# Nanobody edits against a DUF1905 domain-containing protein

The target is a DUF1905 domain-containing protein from Agreia bicolorata.

Target sequence: MKPVIFDAQLYSLPSTNAWVFVSLPLDASDEIRERTSVPRPGFGSVYVTATIGSTTWTTSIFPESGGGPYVLPVKKTVRSAEGIAVGDTATVTVEIDLSRY

Starting nanobody, numbered sequentially like the target: QVQLQESGGGLVQAGGSLRLSCAASGSSILIINAGWYRQAPGKEREFVAAIDLFGSTNYADSVKGRFTISRDNAKNTVYLQMNSLKPEDTAVYYCAVEIYEPPTKIYWGQGTQVTVSS

Modelled complex:
């Protein structure tokens, strides 16, 4: 699968105790959901390599119930390294190794 | 290492209520998805309720209107409020949580017995 590149605003969820996220575009989320639909244990999370600016890390993205966008956590270490915070827009690259699925 | 602590099961008369809890221990973790499943003797494990990171809930038809799943992310705890209990609700109840630690992992509770007498 080609890398997914998108702009997204950093946000927090009220009940997550300062965790920060971005949402993937719906069209990319639909493709990821389709390409990772093989039966497997779990709730549908997908391992990814994420890049913002000069920072690259491995993590998971999580599907929203009912076929919504996937959500990517953006850890404090990444935010500090890139000088970004809740409310900022970042250019995000997400890569999936489909051979895992 | 993440550990799950389930509590709140027991014996209750029909029409009664119980509240199950499933608490995850660990530093710098986030519960992404959580759910409750149950297994009665001689039956397959069945889905009861689930809640996602965004608070969106889903329920088995047999429990809609009677059971409520909720979460307290400050305590990393998931709850199942079970009201208007029926003998048919008798089962071992298991919590399942998907935890971001990263990456994500699925953890299952040990099970707690719920017995509803007529």
């Amino acid at each position: 699968m080609k890398p997914v590149i998108f702009d997204a605003q950093l946000y927090s969820l009220p009940s997550t105790n300062a965790w920060v996220f971005v949402s993937l575009p719906l069209d990319a989320s639909d493709e990821i959901r389709e390409r990772t639909s093989v039966p497997r244990p779990g709730f549908g999370s997908v391992y990814v390599t994420a890049t913002i600016g000069s920072t690259t890390w491995t993590t998971s993205i999580f599907p929203e119930s009912g076929g919504g966008p996937y959500v990517l956590p953006v850890k404090k270490t990444v935010r500090s390294a890139e000088g970004i915070a809740v409310g900022d827009t970042a250019t995000v690259t997400v890569e999936i190794d489909l051979s895992r699925y | 290492q993440v550990q799950l602590q389930e509590s709140g099961g027991g014996l209750v008369q029909a029409g009664g209520s119980l509240r199950l809890s499933c608490a995850a221990s660990g530093s710098s973790i986030l519960i992404i998805n959580a759910g409750w499943y149950r297994q009665a003797p001689g039956k397959e494990r069945e889905f009861v309720a689930a809640i996602d990171l965004f608070g969106s809930t889903n329920y088995a038809d047999s429990v809609k209107g009677r059971f409520t799943i909720s979460r307290d992310n400050a305590k990393n705890t998931v709850y199942l409020q079970m009201n208007s209990l029926k003998p048919e609700d008798t089962a071992v109840y298991y919590c399942a949580v998907e935890i971001y630690e990263p990456p994500t992992k699925i953890y299952w509770g040990q099970g707690t017995q719920v017995t509803v007498s007529s």

Every structure and binding outcome here is a computed prediction, not a measurement.

## Glu98Gln

Q: How does the starting design fare with Glu98Gln in CDR3?

A: The candidate ranks worse. Binder Glu98 lies against target Phe43 and hydrogen-bonds to target Ser45. Glutamine keeps the shape and drops the charge, but the candidate cannot be placed reliably on the target, so contacts do not explain the loss. The starting design remains the current lead.

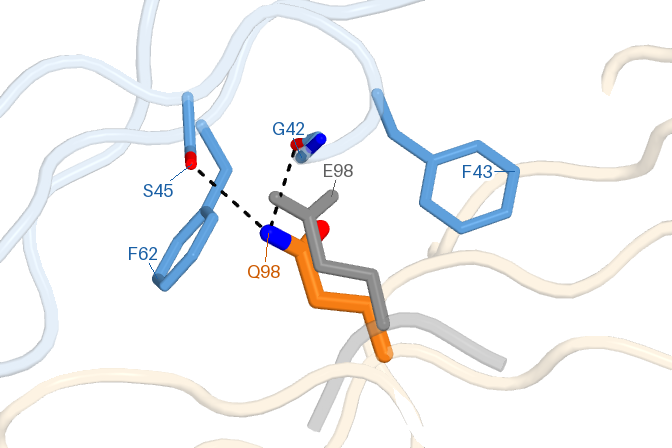
Glu98Gln near target Phe43 and Ser45, with the old side chain gray, the new one orange and target residues blue. These views use one predicted model apiece and draw its polar contacts as dashes; the text counts only contacts that most of the models share.

## Phe54His, Ala96Asp and Pro103Glu

Q: What follows from combining Phe54His in CDR2 with Ala96Asp and Pro103Glu in CDR3?

A: The result is a poorer predicted binder, and the edits are dropped. In the current lead, Phe54 meets target Leu13, Glu64 and Val71, Ala96 grazes target Phe43, and Pro103 rests on target Tyr47. All become more polar, which may be costly beside nonpolar surfaces. No dependable pose emerges, and no single edit can be blamed.

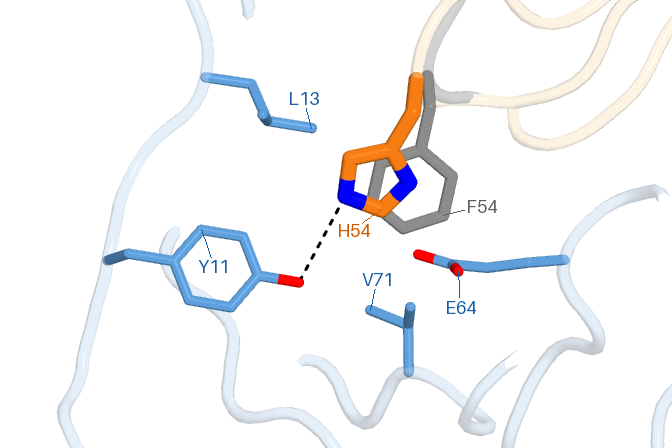
Phe54His with target Leu13, Glu64 and Val71.

## Ile29Ala, Phe54Asn and Ile106Ala

Q: What happens with Ile29Ala in CDR1, Phe54Asn in CDR2 and Ile106Ala in CDR3?

A: This is a large predicted loss, so the current lead stands. Ile29 only brushes target Trp19, but Phe54 covers the target's Leu13 and Val71, and Ile106 sits against its Gly42 and Phe43. Removing so much hydrophobic surface at once may be why the candidate finds no convincing pose.

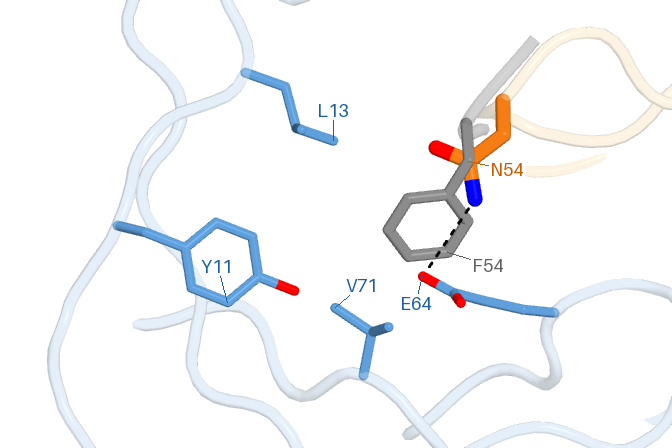
Phe54Asn with target Leu13, Glu64 and Val71.

## Pro103Leu

Q: How does Pro103Leu in CDR3 compare with the current lead?

A: The modelled interface improves. Proline touches only target Tyr47, whereas leucine also reaches target Thr58 and Thr59. Next door, the backbone of binder Pro102 gains hydrogen bonds to target Thr59 and the Ser60 backbone. A longer side chain and a freer backbone probably help the loop settle along this target strand. The candidate becomes the current lead.

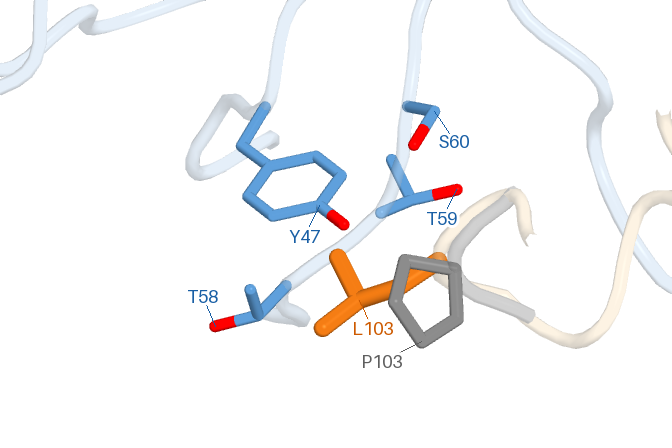
Pro103Leu with target Tyr47, Thr58, Thr59 and Ser60.

## Phe54His

Q: With Leu103 in place, what does Phe54His do alone?

A: It ranks worse and is not kept. Histidine still touches target Leu13 and Glu64 and adds a hydrogen bond to Glu64, but it loses target Val71. In this pose, the new bond apparently does not repay the lost hydrophobic contact.

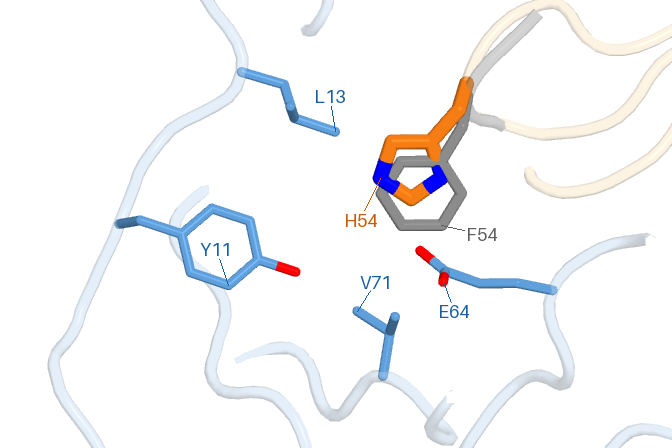
Phe54His beside target Leu13, Glu64 and Val71.

## Phe54Tyr

Q: How does Phe54Tyr fare at the same position?

A: The modelled interface deteriorates, and Phe54 stays. Tyrosine keeps target Leu13 and Glu64, but it too loses Val71, and its hydroxyl finds no hydrogen-bond partner on the target. The added polar group may keep the ring from seating as phenylalanine does.

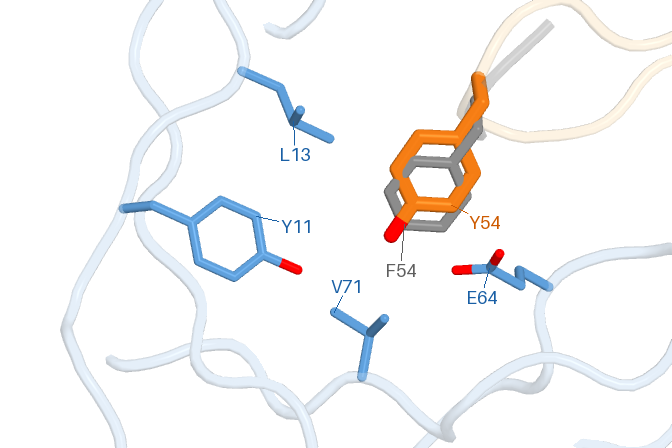
Phe54Tyr with target Leu13, Glu64 and Val71.

## Phe54His, Ser56Asn and Glu98Gln

Q: What comes of Phe54His and Ser56Asn in CDR2 together with Glu98Gln in CDR3?

A: The candidate is a far better predicted binder and becomes the current lead, carrying all three edits. His54 gives up target Leu13 and Val71 but hydrogen-bonds to Glu64. Asn56 rests against target Ser65, which serine only skims. Gln98 keeps glutamate's contacts with target Phe43 and Ser45.

The nanobody also repositions. Binder Leu30 trades target Thr16 and Phe21 for Leu13, binder Ile32 picks up Phe21, and binder Ala50 meets Phe43, while binder Asp52 loses its bond to the Ser65 backbone. Phe54His and Glu98Gln each rank worse alone, and Ser56Asn is never tested alone, so the credit belongs to the combination.

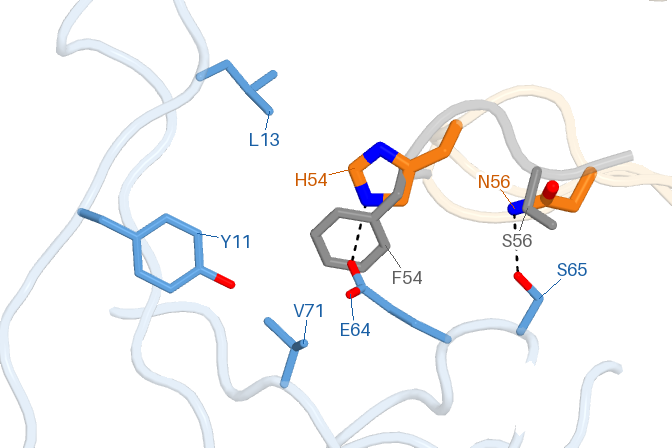
Phe54His and Ser56Asn with target Leu13, Glu64, Ser65 and Val71.

## His54Ala

Q: What is the effect of His54Ala in CDR2?

A: The candidate ranks far worse and is set aside. His54 both leans on target Glu64 and hydrogen-bonds to it, and alanine's methyl group can replace neither role. With no reliable pose remaining, the histidine appears to be an anchor of this arrangement.

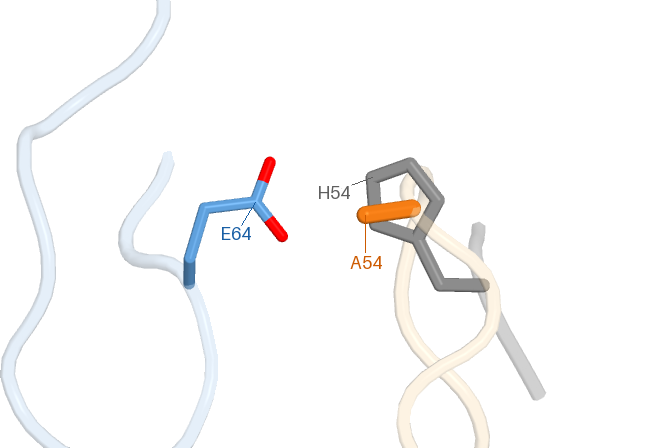
His54Ala with target Glu64.

## Tyr100Pro

Q: How does the current lead respond to Tyr100Pro in CDR3?

A: The modelled interface deteriorates sharply, so Tyr100 stays. Tyrosine nestles among target Trp19, Val20, Phe21, Pro73 and Lys75 and hydrogen-bonds to the backbones of Val20 and Val74. Proline retains only Trp19 and Pro73. The pose moves, binder Glu101 loses its salt bridge to target Lys75, and binder Asp52 approaches the like-charged target Glu64. The site seems to need tyrosine's reach and hydrogen bonding.

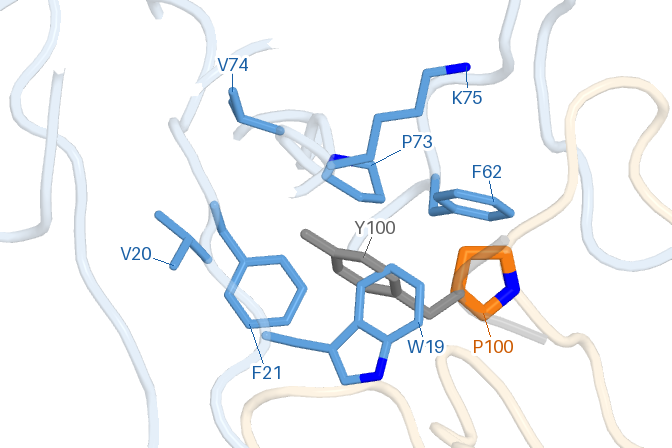
Tyr100Pro with target Trp19, Val20, Phe21, Pro73, Val74 and Lys75.

## Thr104Val

Q: What does Thr104Val, which swaps a hydroxyl for a methyl in CDR3, do?

A: It brings a large predicted loss and is discarded. Thr104 touches target Tyr47 and Thr59, and its backbone hydrogen-bonds to Tyr47. Valine instead lies against target Ser45, Ser60 and Phe62, much as threonine does in the starting design. The nanobody shifts, losing the contacts of its Leu30, Ile32 and Ala50 with target Leu13, Phe21 and Phe43, respectively. Threonine may help set the loop's position, though the contacts show no direct role for its hydroxyl.

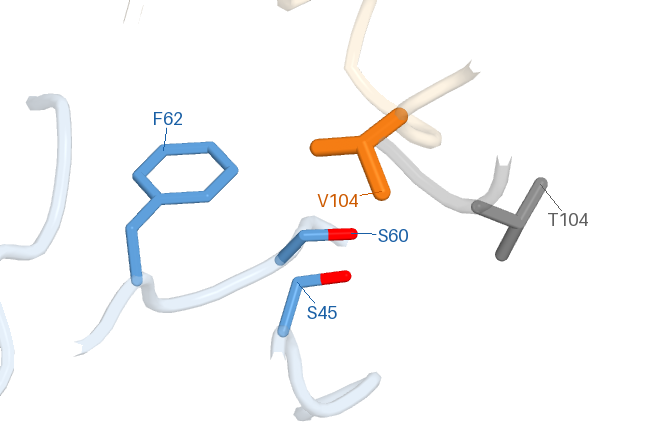
Thr104Val with target Ser45, Ser60 and Phe62, the old binder laid onto the new pose.

## Pro102Asn

Q: How does Pro102Asn in CDR3 rank?

A: It ranks better, and Asn102 joins the current lead. Neither residue makes lasting contact with the target here, so the effect is probably indirect, perhaps through a more flexible loop. Binder Tyr100 gains a hydrogen bond to target Arg79. Meanwhile, binder Gln98 loses its bond to Ser45, Glu101 its salt bridge to Lys75, and Leu103 its contact with Phe62. These trades alone do not explain the gain.

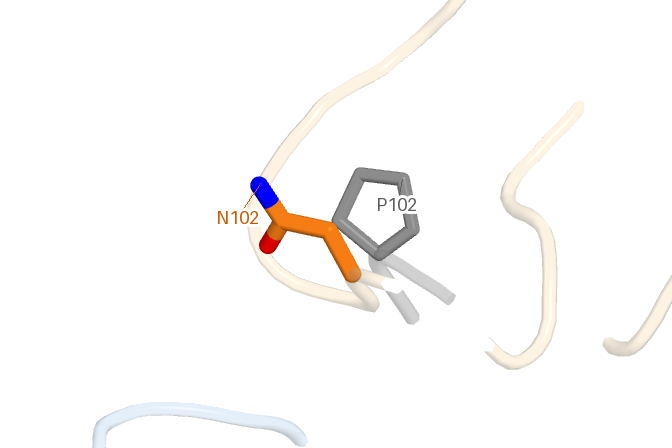
Pro102Asn, with no target residue close enough to be drawn.

## His54Phe, Asn56Ser and Leu103Pro

Q: What happens when His54Phe, Asn56Ser and Leu103Pro restore three starting residues?

A: The candidate is a much poorer predicted binder, leaving the current lead unchanged. By now His54 hydrogen-bonds to the target's Pro63 backbone and, through its own backbone, to Ser65, while Asn56 bonds to the Pro63 and Glu64 backbones. Phenylalanine and serine stay near this target loop but make none of those bonds. Proline, lacking a backbone NH, also loses Leu103's hydrogen bond to target Ser60. The lost bonds plausibly matter, but the edits' shares cannot be separated.

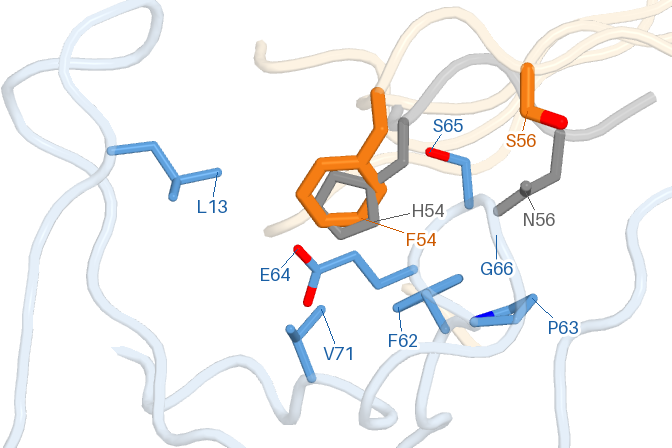
His54Phe and Asn56Ser with target Phe62, Pro63, Glu64, Ser65 and Val71.

## Asn56Gln, Ala96Phe and Tyr100Leu

Q: How do Asn56Gln in CDR2 and Ala96Phe and Tyr100Leu in CDR3 perform together?

A: They rank far worse, and none is kept. The longer Gln56 loses asparagine's bonds to the target backbone and only skims Glu64 and Ser65. Phe96 makes fuller contact with target Phe43 than alanine does. Leu100, like proline, keeps only target Trp19 and Pro73 and forfeits tyrosine's hydrogen bonds. The pose changes, again bringing binder Asp52 near target Glu64. Any of the edits could contribute.

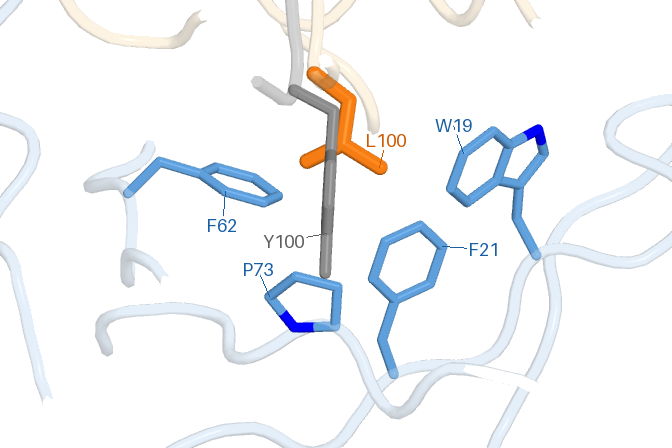
Tyr100Leu with target Trp19, Phe21, Phe62 and Pro73, the old binder laid onto the new pose.

## Ile106Pro

Q: What does Ile106Pro change at the far end of CDR3?

A: The ranking is essentially unchanged, and the current lead keeps Ile106. Isoleucine rests on target Phe43, which proline merely grazes. Binder Thr104 exchanges packing against target Tyr47 for a backbone hydrogen bond to it. Isoleucine's contact appears dispensable in this pose.

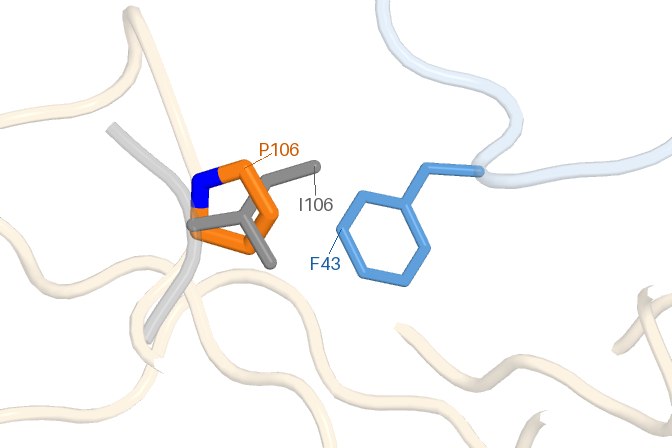
Ile106Pro with target Phe43.

## Leu103Tyr

Q: How does the candidate with Leu103Tyr in CDR3 fare?

A: A large predicted loss results, and Leu103 stays. Leucine fits against target Thr59, Ser60 and Pro73, with a backbone hydrogen bond to Ser60. Tyrosine yields no trustworthy pose. Its longer, rigid side chain may not fit the space, though that is only an inference.

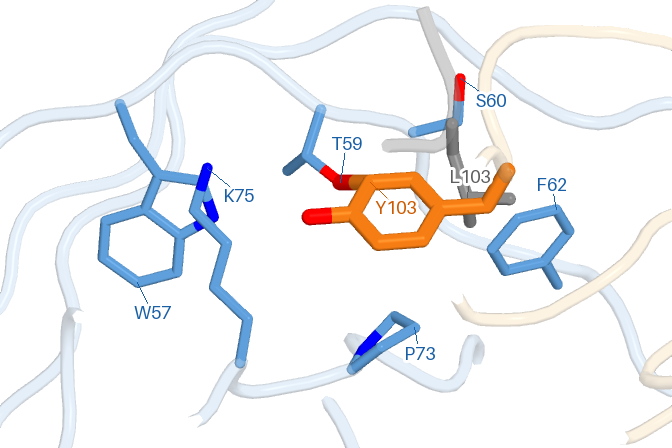
Leu103Tyr with target Thr59, Ser60, Phe62 and Pro73.

## Ile106Thr

Q: What is the outcome of Ile106Thr in CDR3?

A: This candidate is a better predicted binder and becomes the current lead. Threonine gives up isoleucine's contact with target Phe43 and makes no persistent one of its own. Elsewhere, binder Leu103 regains target Phe62, and binder His54 lies against target Ser65 instead of bonding to it through its backbone. A small polar residue may suit this edge position, but the contacts give no clear reason.

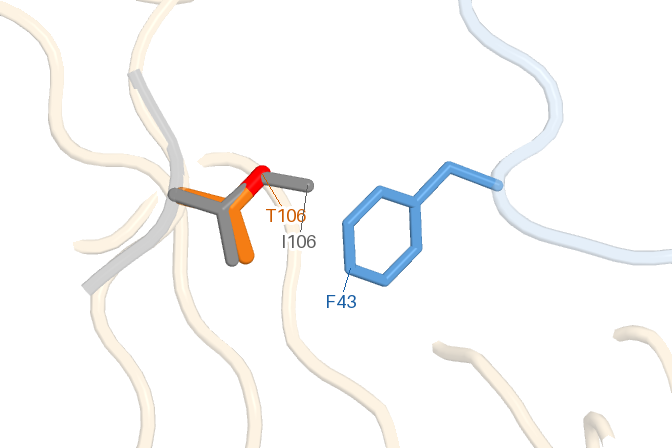
Ile106Thr with target Phe43.

## Glu101Asp

Q: What does shortening a CDR3 side chain with Glu101Asp do?

A: The candidate ranks about level with the current lead, so Glu101 stays. Glutamate is only just in reach of target Lys75, and aspartate makes similarly faint contact with Lys75 and Trp19. Binder Leu103 loses target Phe62 without evident cost. The length of this acidic side chain seems to matter little.

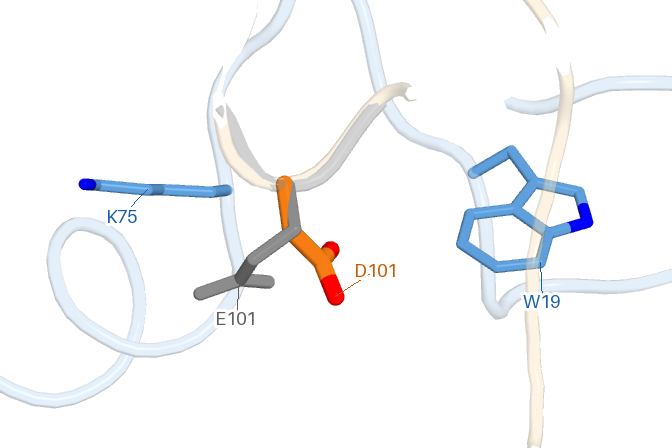
Glu101Asp with target Trp19 and Lys75.

## The final design

The best design overall carries Phe54His, Ser56Asn, Glu98Gln, Pro102Asn, Pro103Leu and Ile106Thr. It ranks far better than the start, and its interface is predicted with confidence.

Final sequence: QVQLQESGGGLVQAGGSLRLSCAASGSSILIINAGWYRQAPGKEREFVAAIDLHGNTNYADSVKGRFTISRDNAKNTVYLQMNSLKPEDTAVYYCAVQIYENLTKTYWGQGTQVTVSS

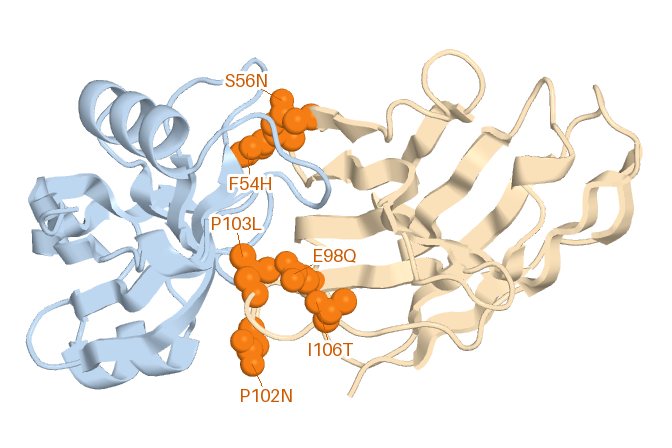
The whole final complex, with the target pale blue, the binder pale orange and side chains that differ from the start as orange spheres.

## What the predictions favor

In CDR3, the predictions favor tyrosine at 100, with its ring among target Trp19, Phe21 and Pro73 and hydrogen bonds to Arg79 and the Val20 and Val74 backbones. They favor leucine at 103, against target Ser60, Phe62 and Pro73, and threonine at 104, beside target Tyr47, Thr58 and Thr59. Positions 102 and 106 do well with small polar residues that make no lasting target contact, and 101 accepts either acid.

In CDR2, they favor His54 and Asn56, which hydrogen-bond to the target backbone from Pro63 to Gly66. These arrive as a set with Gln98, which lies on target Phe43. Around them, binder Leu30, Ile32 and Leu53 cover the hydrophobic surface of target Leu13, Trp19, Phe21 and Phe62. Binder Asn33, Phe47, Ala50 and Asn58 engage the target loop from Arg40 to Ser45. These supporting positions are not tested by any edit.

The predictions argue against alanine at 54, proline at 100, proline or tyrosine at 103, and valine at 104. They also argue against introducing His54 or Gln98 alone, since each ranks worse singly although both belong to the best design.